Redesigning an antibody against a phage head-tail adaptor

A lone lysine stands between a short helix and a run of mostly acidic loop residues, at the heart of the site studied here. The target is a putative SPP1-family phage head-tail adaptor from Paenibacillus, possibly a single domain of it, and the binder is an antibody Fv. All structures and binding effects described here were computed, and none is an experimental finding.

Target: MNAGKFKPIELWGNVETTNELLETDISANKIRTVWAELIPRTGAMLRGEADTIISKCTHKFKMRYGSGKDIEEDMWFVYRGQRFDIKFILNPRFKDESLEIFVEEVVR

Starting design: VH: EVQLVESGGGLVKPGGSLKLSCTASGFTFRNYPMSWVRQTPEKRLEWVAFIIYSGTRMYYPDTVKGRFTISRDNAENTLYLQMSSLKSEDTAIYYCAREDQNTPAYWGLGTTLTVSS VL: DIQMTQSPSSLSASLGGRVTITCKASQDVYKAVAWYQHKPGKGPRLLIHYASTLQPGIPSRFSGSGSGRDYSFSISNLEPEDVATYYCLQTFGLDSFGAGTKLELK

Here is the predicted structure of the unmutated complex.
């Protein structure tokens, strides 16, 4: 595997399944691996009317559009045993066609 | 059995509009992202639009952005593609696809759009 | 944009034989590569996703491999129903397909 800034991150979500009684079950499951850059929150946030949800985020995951187009705010990431809850998904107007996903690290 | 049936194709003059439909059956439609992919006369496959399972986020390539709108009606198990400002290069067979794990996995038979004077 | 350069554009092979089709990505796509079979009058059929994962119901004589920019797809023990056009797809960036490979039997 070529070394680079993208790392293999687990995408998790709640999955509906039908049990042996044909009833709907919902359980947490790994959905797939997403290659993303994990960036600790640094630098300036948007000023003024900035959303308080963004100010609570500890990290940002940056990935290509195709890698993350199916990700929703009710999902979460796991990397090296650490859980990161998705809080906000931003599609910046940069020409590189990336997604920025703001997360809060779950602390025990 | 997963089934996807596209309809609404036809002959349209340049600058015109057309709305494609895709009716889904054999699976729980609201649980899956959906996409439109077209095959050009040159036999190239081109992704056209993607919509997340909830319908709240949609993605398009620059070639159709602003002219095409993907939408879904989860109560009617139907996916739509509203096309406007049509160009001759939009001539293609349009396929509806169900996305599994971020990959178009099940496809319909397609519906043909011809844009010609 | 990520380009997928698929080779060859066409090939001809004997029943029971083996063929290999390649796709080279313009950048690393981290195994986000799928392979499709397409026959006239039908929709494309997904054979392999994530470079090497065989879809349910697809015979094991179909296989895929690769990493980085270089991906390969093979069919062993060719059968008459394998006559088709085959496409690769990358899903790491905005979806893009290879140009296709038309397979014929001798």
């Amino acid at each position: 595997m070529n070394a680079g800034k993208f790392k293999p991150i687990e995408l998790w979500g709640n999955v509906e399944t039908t049990n042996e009684l044909l009833e709907t079950d919902i359980s947490a499951n790994k959905i797939r691996t997403v290659w993303a850059e994990l960036i600790p929150r640094t630098g300036a946030m948007l000023r003024g009317e900035a959303d308080t949800i963004i100010s609570k985020c500890t990290h940002k995951f940056k990935m290509r559009y195709g890698s993350g187009k199916d990700i929703e705010e009710d999902m979460w990431f796991v990397y090296r045993g650490q859980r990161f809850d998705i809080k906000f998904i931003l599609n910046p107007r940069f020409k590189d066609e990336s997604l920025e996903i703001f997360v809060e690290e779950v602390v025990r | 059995e997963v089934q996807l049936v596209e309809s609404g194709g036809g002959l349209v003059k340049p600058g015109g509009s057309l709305k494609l439909s895709c009716t889904a059956s054999g699976f729980t439609f609201r649980n899956y992202p959906m996409s439109w992919v077209r095959q050009t006369p040159e036999k190239r496959l081109e992704w056209v639009a993607f919509i997340i399972y909830s319908g709240t986020r949609m993605y398009y390539p620059d070639t159709v952005k602003g002219r095409f709108t993907i939408s879904r009606d989860n109560a009617e198990n139907t996916l739509y593609l509203q096309m406007s400002s049509l160009k001759s290069e939009d001539t293609a067979i349009y396929y509806c696809a169900r996305e599994d794990q971020n990959t178009p996995a099940y496809w319909g038979l397609g519906t043909t759009l011809t844009v010609s004077s | 944009d990520i380009q997928m350069t698929q080779s060859p554009s066409s090939l001809s092979a004997s029943l029971g034989g083996r063929v290999t089709i390649t796709c080279k990505a313009s950048q690393d796509v981290y195994k986000a590569v799928a392979w499709y079979q397409h026959k006239p009058g039908k929709g494309p059929r997904l054979l392999i996703h994530y470079a090497s994962t065989l879809q349910p119901g697809i015979p094991s004589r179909f296989s895929g491999s690769g990493s980085g920019r270089d991906y390969s797809f093979s069919i062993s023990n060719l059968e008459p129903e394998d006559v088709a056009t085959y496409y690769c797809l990358q899903t790491f960036g905005l979806d893009s397909f290879g140009a296709g490979t038309k397979l014929e039997l001798k």

Heavy- and light-chain residues carry the prefixes H: and L: and are numbered sequentially along each chain. Unprefixed residues belong to the target. At the start, CDR-H2 lay along the loop from Lys69 to Glu73, CDR-H3 reached Gly66, Lys69 and Asp70, and the light chain covered Phe6, Trp35, Arg64 and the helix, with a salt bridge to Lys69.

The first round tried L:Gly93Trp in CDR-L3, which ranked worse than the starting design. The glycine had only grazed Arg64 and Gly66, and the variant could not be placed reliably on the target. There was probably too little room for an indole so close to the helix.

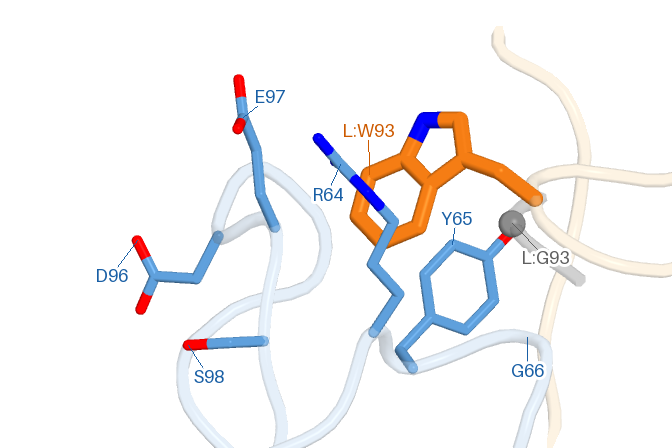
L:Gly93Trp near Arg64, Tyr65 and Gly66, with the old side chain gray, the new one orange and target residues blue. Only one of the repeated predictions is pictured each time, with dashes for its possible hydrogen bonds; the text goes by what most predictions agree on, which may be fewer bonds.

In the second round, H:Arg57Ser in CDR-H2 was predicted to be damaging. The arginine had formed a salt bridge with Glu73 and a hydrogen bond to the backbone of Ile71. Serine has neither its reach nor its charge, which may be why no dependable binding mode emerged.

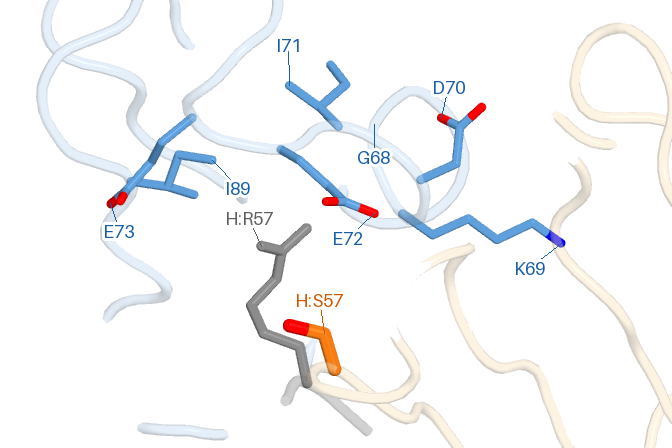
H:Arg57Ser beside Ile71, Glu72 and Glu73.

Predicted affinity fell with H:Phe50Tyr, also in CDR-H2. The phenylalanine had rested against Lys69 and Asp70, whereas the tyrosine variant's position was uncertain. The only addition was a hydroxyl, so the ring may occupy a snug space where a polar group finds no partner.

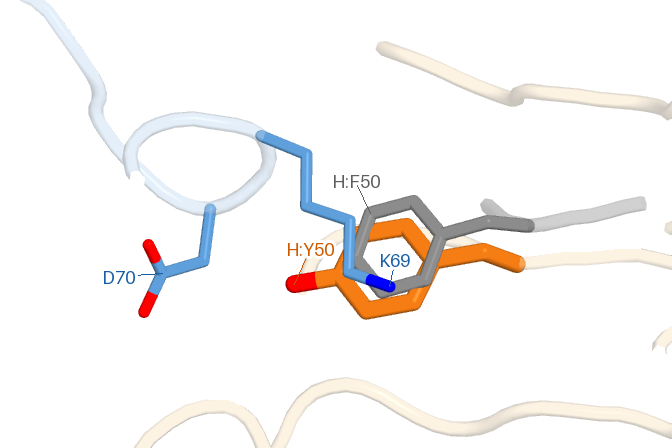
H:Phe50Tyr with Lys69 and Asp70.

H:Ser54Leu, further along that loop, was expected to hurt binding. The serine had made only a glancing contact with Glu72, and the variant gave no trustworthy complex. So faint a contact explains little, though leucine would be a poor neighbor for a carboxylate.

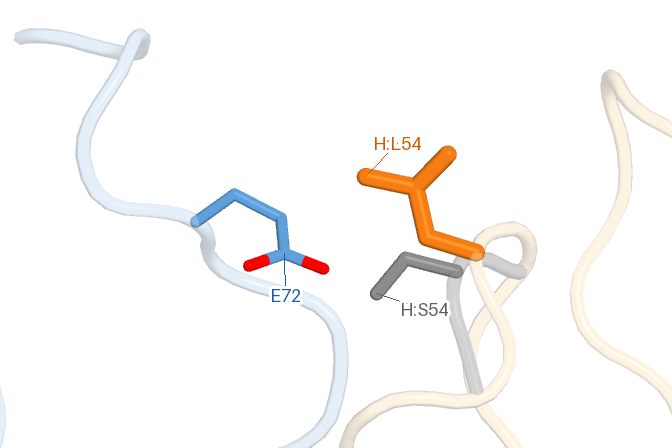
H:Ser54Leu next to Glu72.

The fifth round combined H:Ile52Thr/L:Ala32Gln and ranked better, becoming the best design so far. In CDR-H2, the isoleucine had leaned on Asp70 and Glu72. Threonine, similarly branched but polar, stayed against Glu72 and hydrogen-bonded to it. In CDR-L1, the alanine had made no consistent contact, while the glutamine just brushed Trp35 and Ser67.

Elsewhere, hydrogen bonds appeared from H:Asn31 to the Glu16 backbone, from H:Tyr53 to Asp74 and from the H:Ser54 backbone to Glu72. Glu97 lost both its contact with L:Leu94 and an unfavorable closeness to the like-charged L:Asp1. A hydroxyl suits an acidic loop, but the substitutions arrived together, so neither could be credited alone. Both were carried forward.

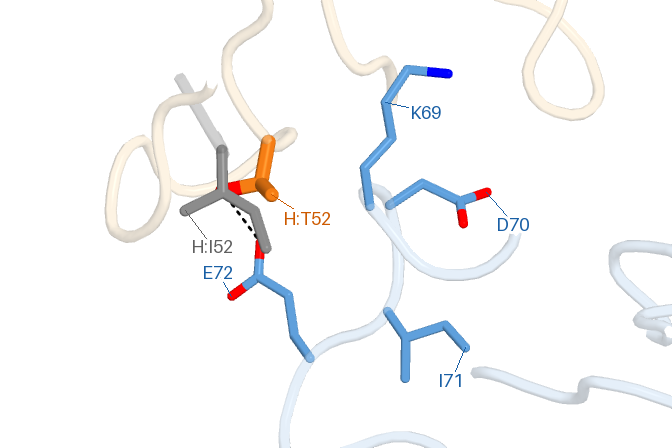
H:Ile52Thr beside Lys69, Asp70, Ile71 and Glu72.

H:Thr56Tyr in CDR-H2 was predicted to be tolerated, ranking about level with the best design so far, and was not kept. The threonine had hydrogen-bonded to Glu72, which the tyrosine scarcely reached. The H:Ser54 backbone also lost its bond to Glu72, but H:Tyr53 gained one, perhaps in compensation.

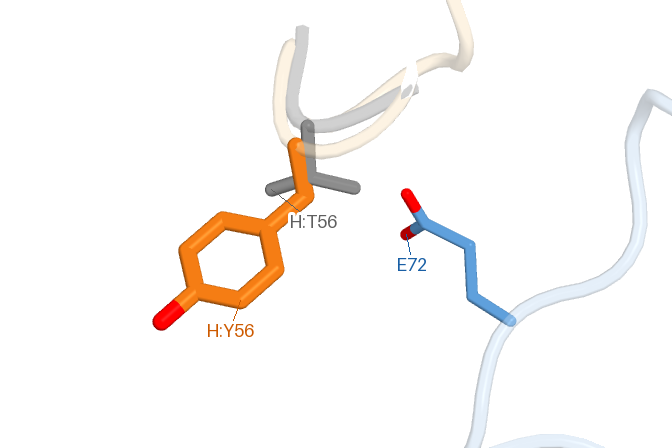
H:Thr56Tyr near Glu72.

With H:Arg57Phe, predicted affinity was much lower. In the best design so far, the arginine paired with Glu73 and lay against Ile89, while the phenylalanine variant could not be positioned with any certainty. Since both a small polar residue and a large aromatic one had fared worse here, the long, positively charged side chain was probably what mattered.

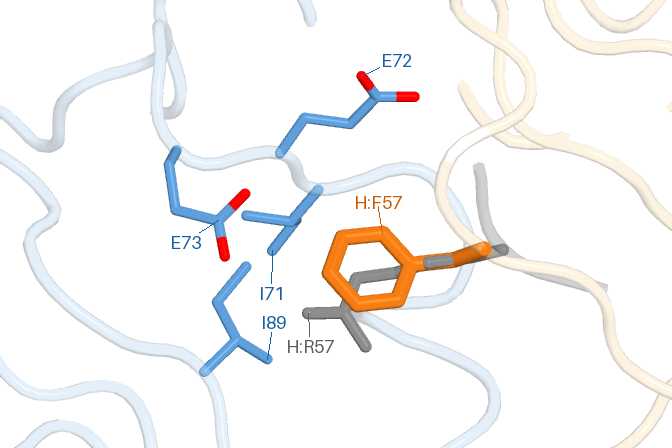
H:Arg57Phe with Glu73 and Ile89.

The eighth round, L:Gly93Ala, left predicted affinity essentially unchanged and was not adopted. Like glycine, alanine only skimmed Arg64 and Gly66. The position evidently had space for a methyl group, suggesting that bulk had been the trouble with tryptophan.

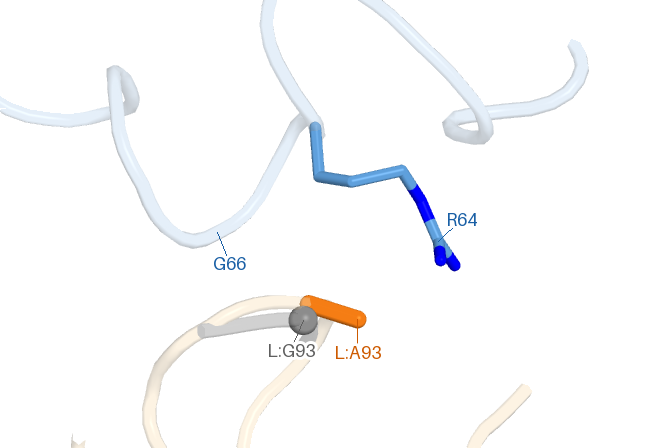
L:Gly93Ala near Arg64 and Gly66.

L:Asp95Gly in CDR-L3 was predicted to be severely damaging. The aspartate had formed a salt bridge with Lys69, and without it no reliable complex was obtained. Glycine probably left the lysine without its countercharge, and may also have loosened the binder's loop.

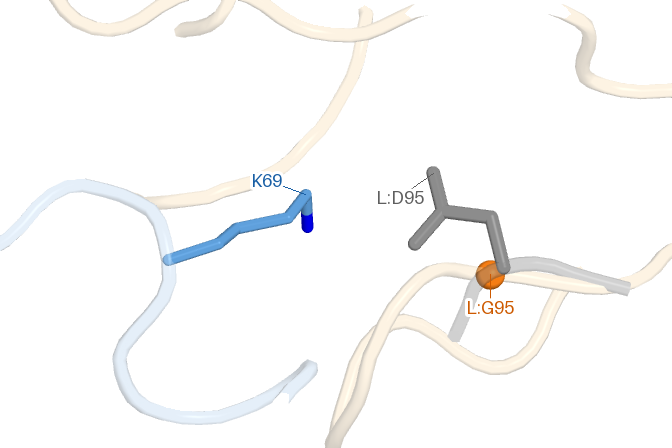
L:Asp95Gly beside Lys69, with the variant laid onto the earlier design's pose.

In the tenth round, H:Thr52His ranked far worse. The threonine had sat against Glu72 and hydrogen-bonded to it, but the histidine variant found no convincing placement. Histidine can also donate a hydrogen bond, so shape was the likelier problem: isoleucine and threonine had both fitted where the ring apparently did not.

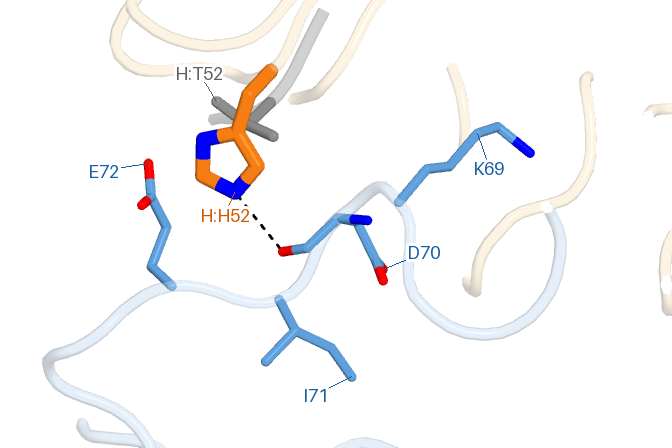
H:Thr52His beside Asp70, Ile71 and Glu72.

Predicted affinity dropped sharply with H:Asn102Arg in CDR-H3. The asparagine had nestled against Arg32 and Lys69, hydrogen-bonding to that lysine and to the backbone of Gly66. The variant's binding mode was unresolved, but arginine would plausibly crowd this spot and put a positive charge beside two basic residues.

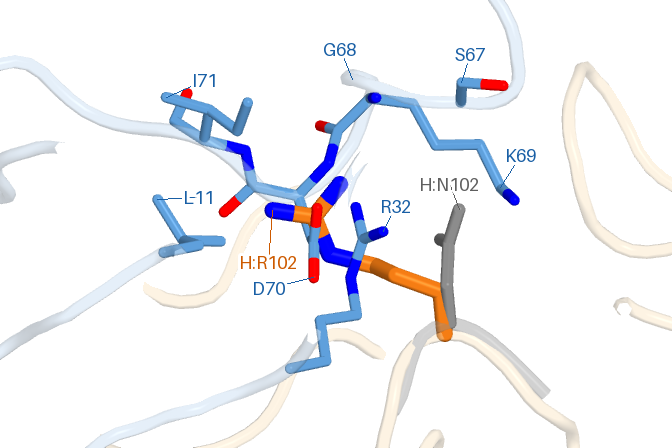
H:Asn102Arg among Arg32, Lys69 and Asp70, with the variant laid onto the earlier design's pose.

The neighboring substitution H:Gln101Ala was predicted to be advantageous and joined the best design so far. Both glutamine and alanine lay against Arg32, so the contacts did not explain the gain. Possibly alanine kept the contact without the cost of immobilizing a long polar side chain.

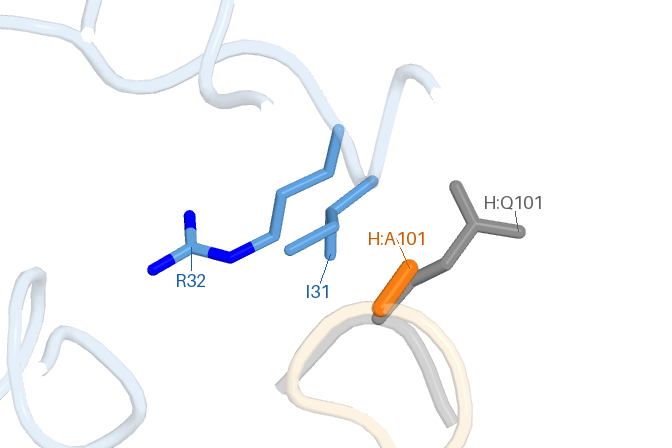
H:Gln101Ala next to Ile31 and Arg32.

H:Asn31Ser in CDR-H1 ranked about the same and was set aside. The asparagine had hydrogen-bonded to the backbone of Glu16, while the shorter serine made no lasting contact. That bond therefore seemed to contribute little.

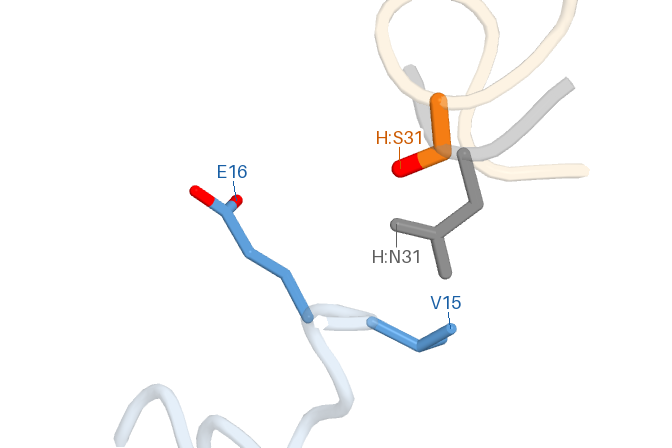
H:Asn31Ser near Val15 and Glu16.

Predicted affinity rose with L:Phe92Ser in CDR-L3, which was carried forward. The phenylalanine had lain against Phe6 and Arg64, its backbone hydrogen-bonded to Ser67. Serine gave up that packing and formed a hydrogen bond to Arg64, while its backbone paired with that of Gly66. L:Tyr30 also came to rest on Arg64. A small hydroxyl may have served the arginine better than a ring, while leaving room for the tyrosine.

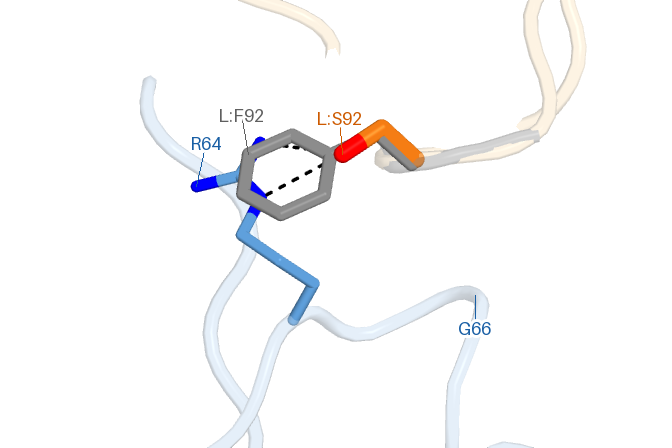
L:Phe92Ser with Arg64 and Gly66, with the old binder laid onto the new pose.

H:Tyr53Lys in CDR-H2 was expected to help binding and became the best design so far. The tyrosine had hydrogen-bonded to Asp70 and contacted Asp70, Glu72 and Met75. Lysine retained the position's backbone hydrogen bond to Glu72 and formed salt bridges with Glu72 and Asp74. Meanwhile, the L:Tyr30 backbone gained a hydrogen bond to Trp35, and H:Thr52 lost its bond to Glu72. Pairing charges with the acidic loop apparently outweighed the losses.

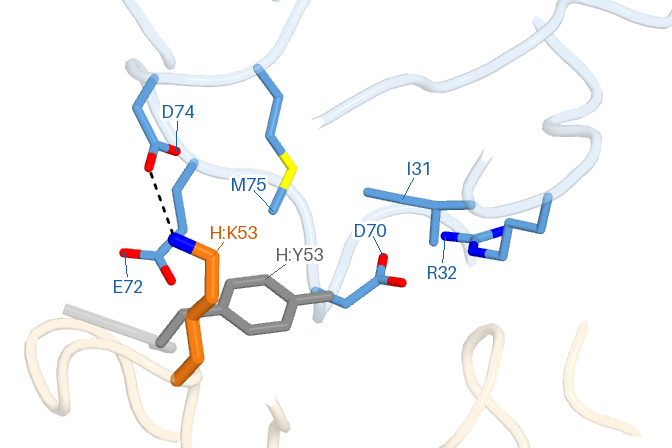
H:Tyr53Lys among Asp70, Glu72, Asp74 and Met75.

This was the best design overall, carrying H:Ile52Thr/H:Tyr53Lys/H:Gln101Ala/L:Ala32Gln/L:Phe92Ser. It ranked far better than the start, and its interface was predicted with confidence.

Final design: VH: EVQLVESGGGLVKPGGSLKLSCTASGFTFRNYPMSWVRQTPEKRLEWVAFITKSGTRMYYPDTVKGRFTISRDNAENTLYLQMSSLKSEDTAIYYCAREDANTPAYWGLGTTLTVSS VL: DIQMTQSPSSLSASLGGRVTITCKASQDVYKQVAWYQHKPGKGPRLLIHYASTLQPGIPSRFSGSGSGRDYSFSISNLEPEDVATYYCLQTSGLDSFGAGTKLELK

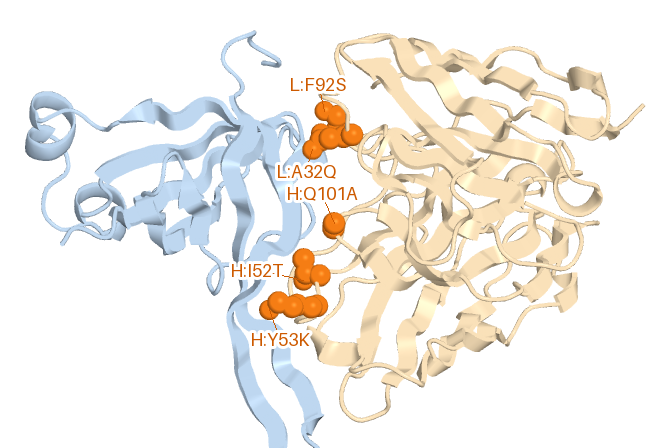
The whole final complex, with the target pale blue, the binder pale orange and the side chains that differ from the start as orange spheres.

The predictions favored a binder that matched this site's charges locally. Along the acidic loop, that meant long basic side chains: H:Lys53 for Glu72 and Asp74, and H:Arg57 for Glu73. Small polar residues, H:Thr52 and H:Ser54, sat beside Glu72. Lys69 called for different partners, with H:Asp95's light-chain counterpart position supplying the negative charge as L:Asp95, the neutral H:Asn102 a hydrogen bond, and H:Phe50 a nonpolar face. Near Arg32 and Arg64, the small H:Ala101 and L:Ser92 were preferred, while L:Tyr30 supplied aromatic packing against Phe6, Trp35 and Arg64 in the final model.

The predictions disfavored removing the charge of H:Arg57 or L:Asp95, placing arginine at H:102, and adding a hydroxyl to H:Phe50. They also went against histidine at H:52, leucine at H:54 and tryptophan at L:93, where glycine or alanine sufficed. H:31 and H:56 each accepted the substitution tried, with no predicted gain.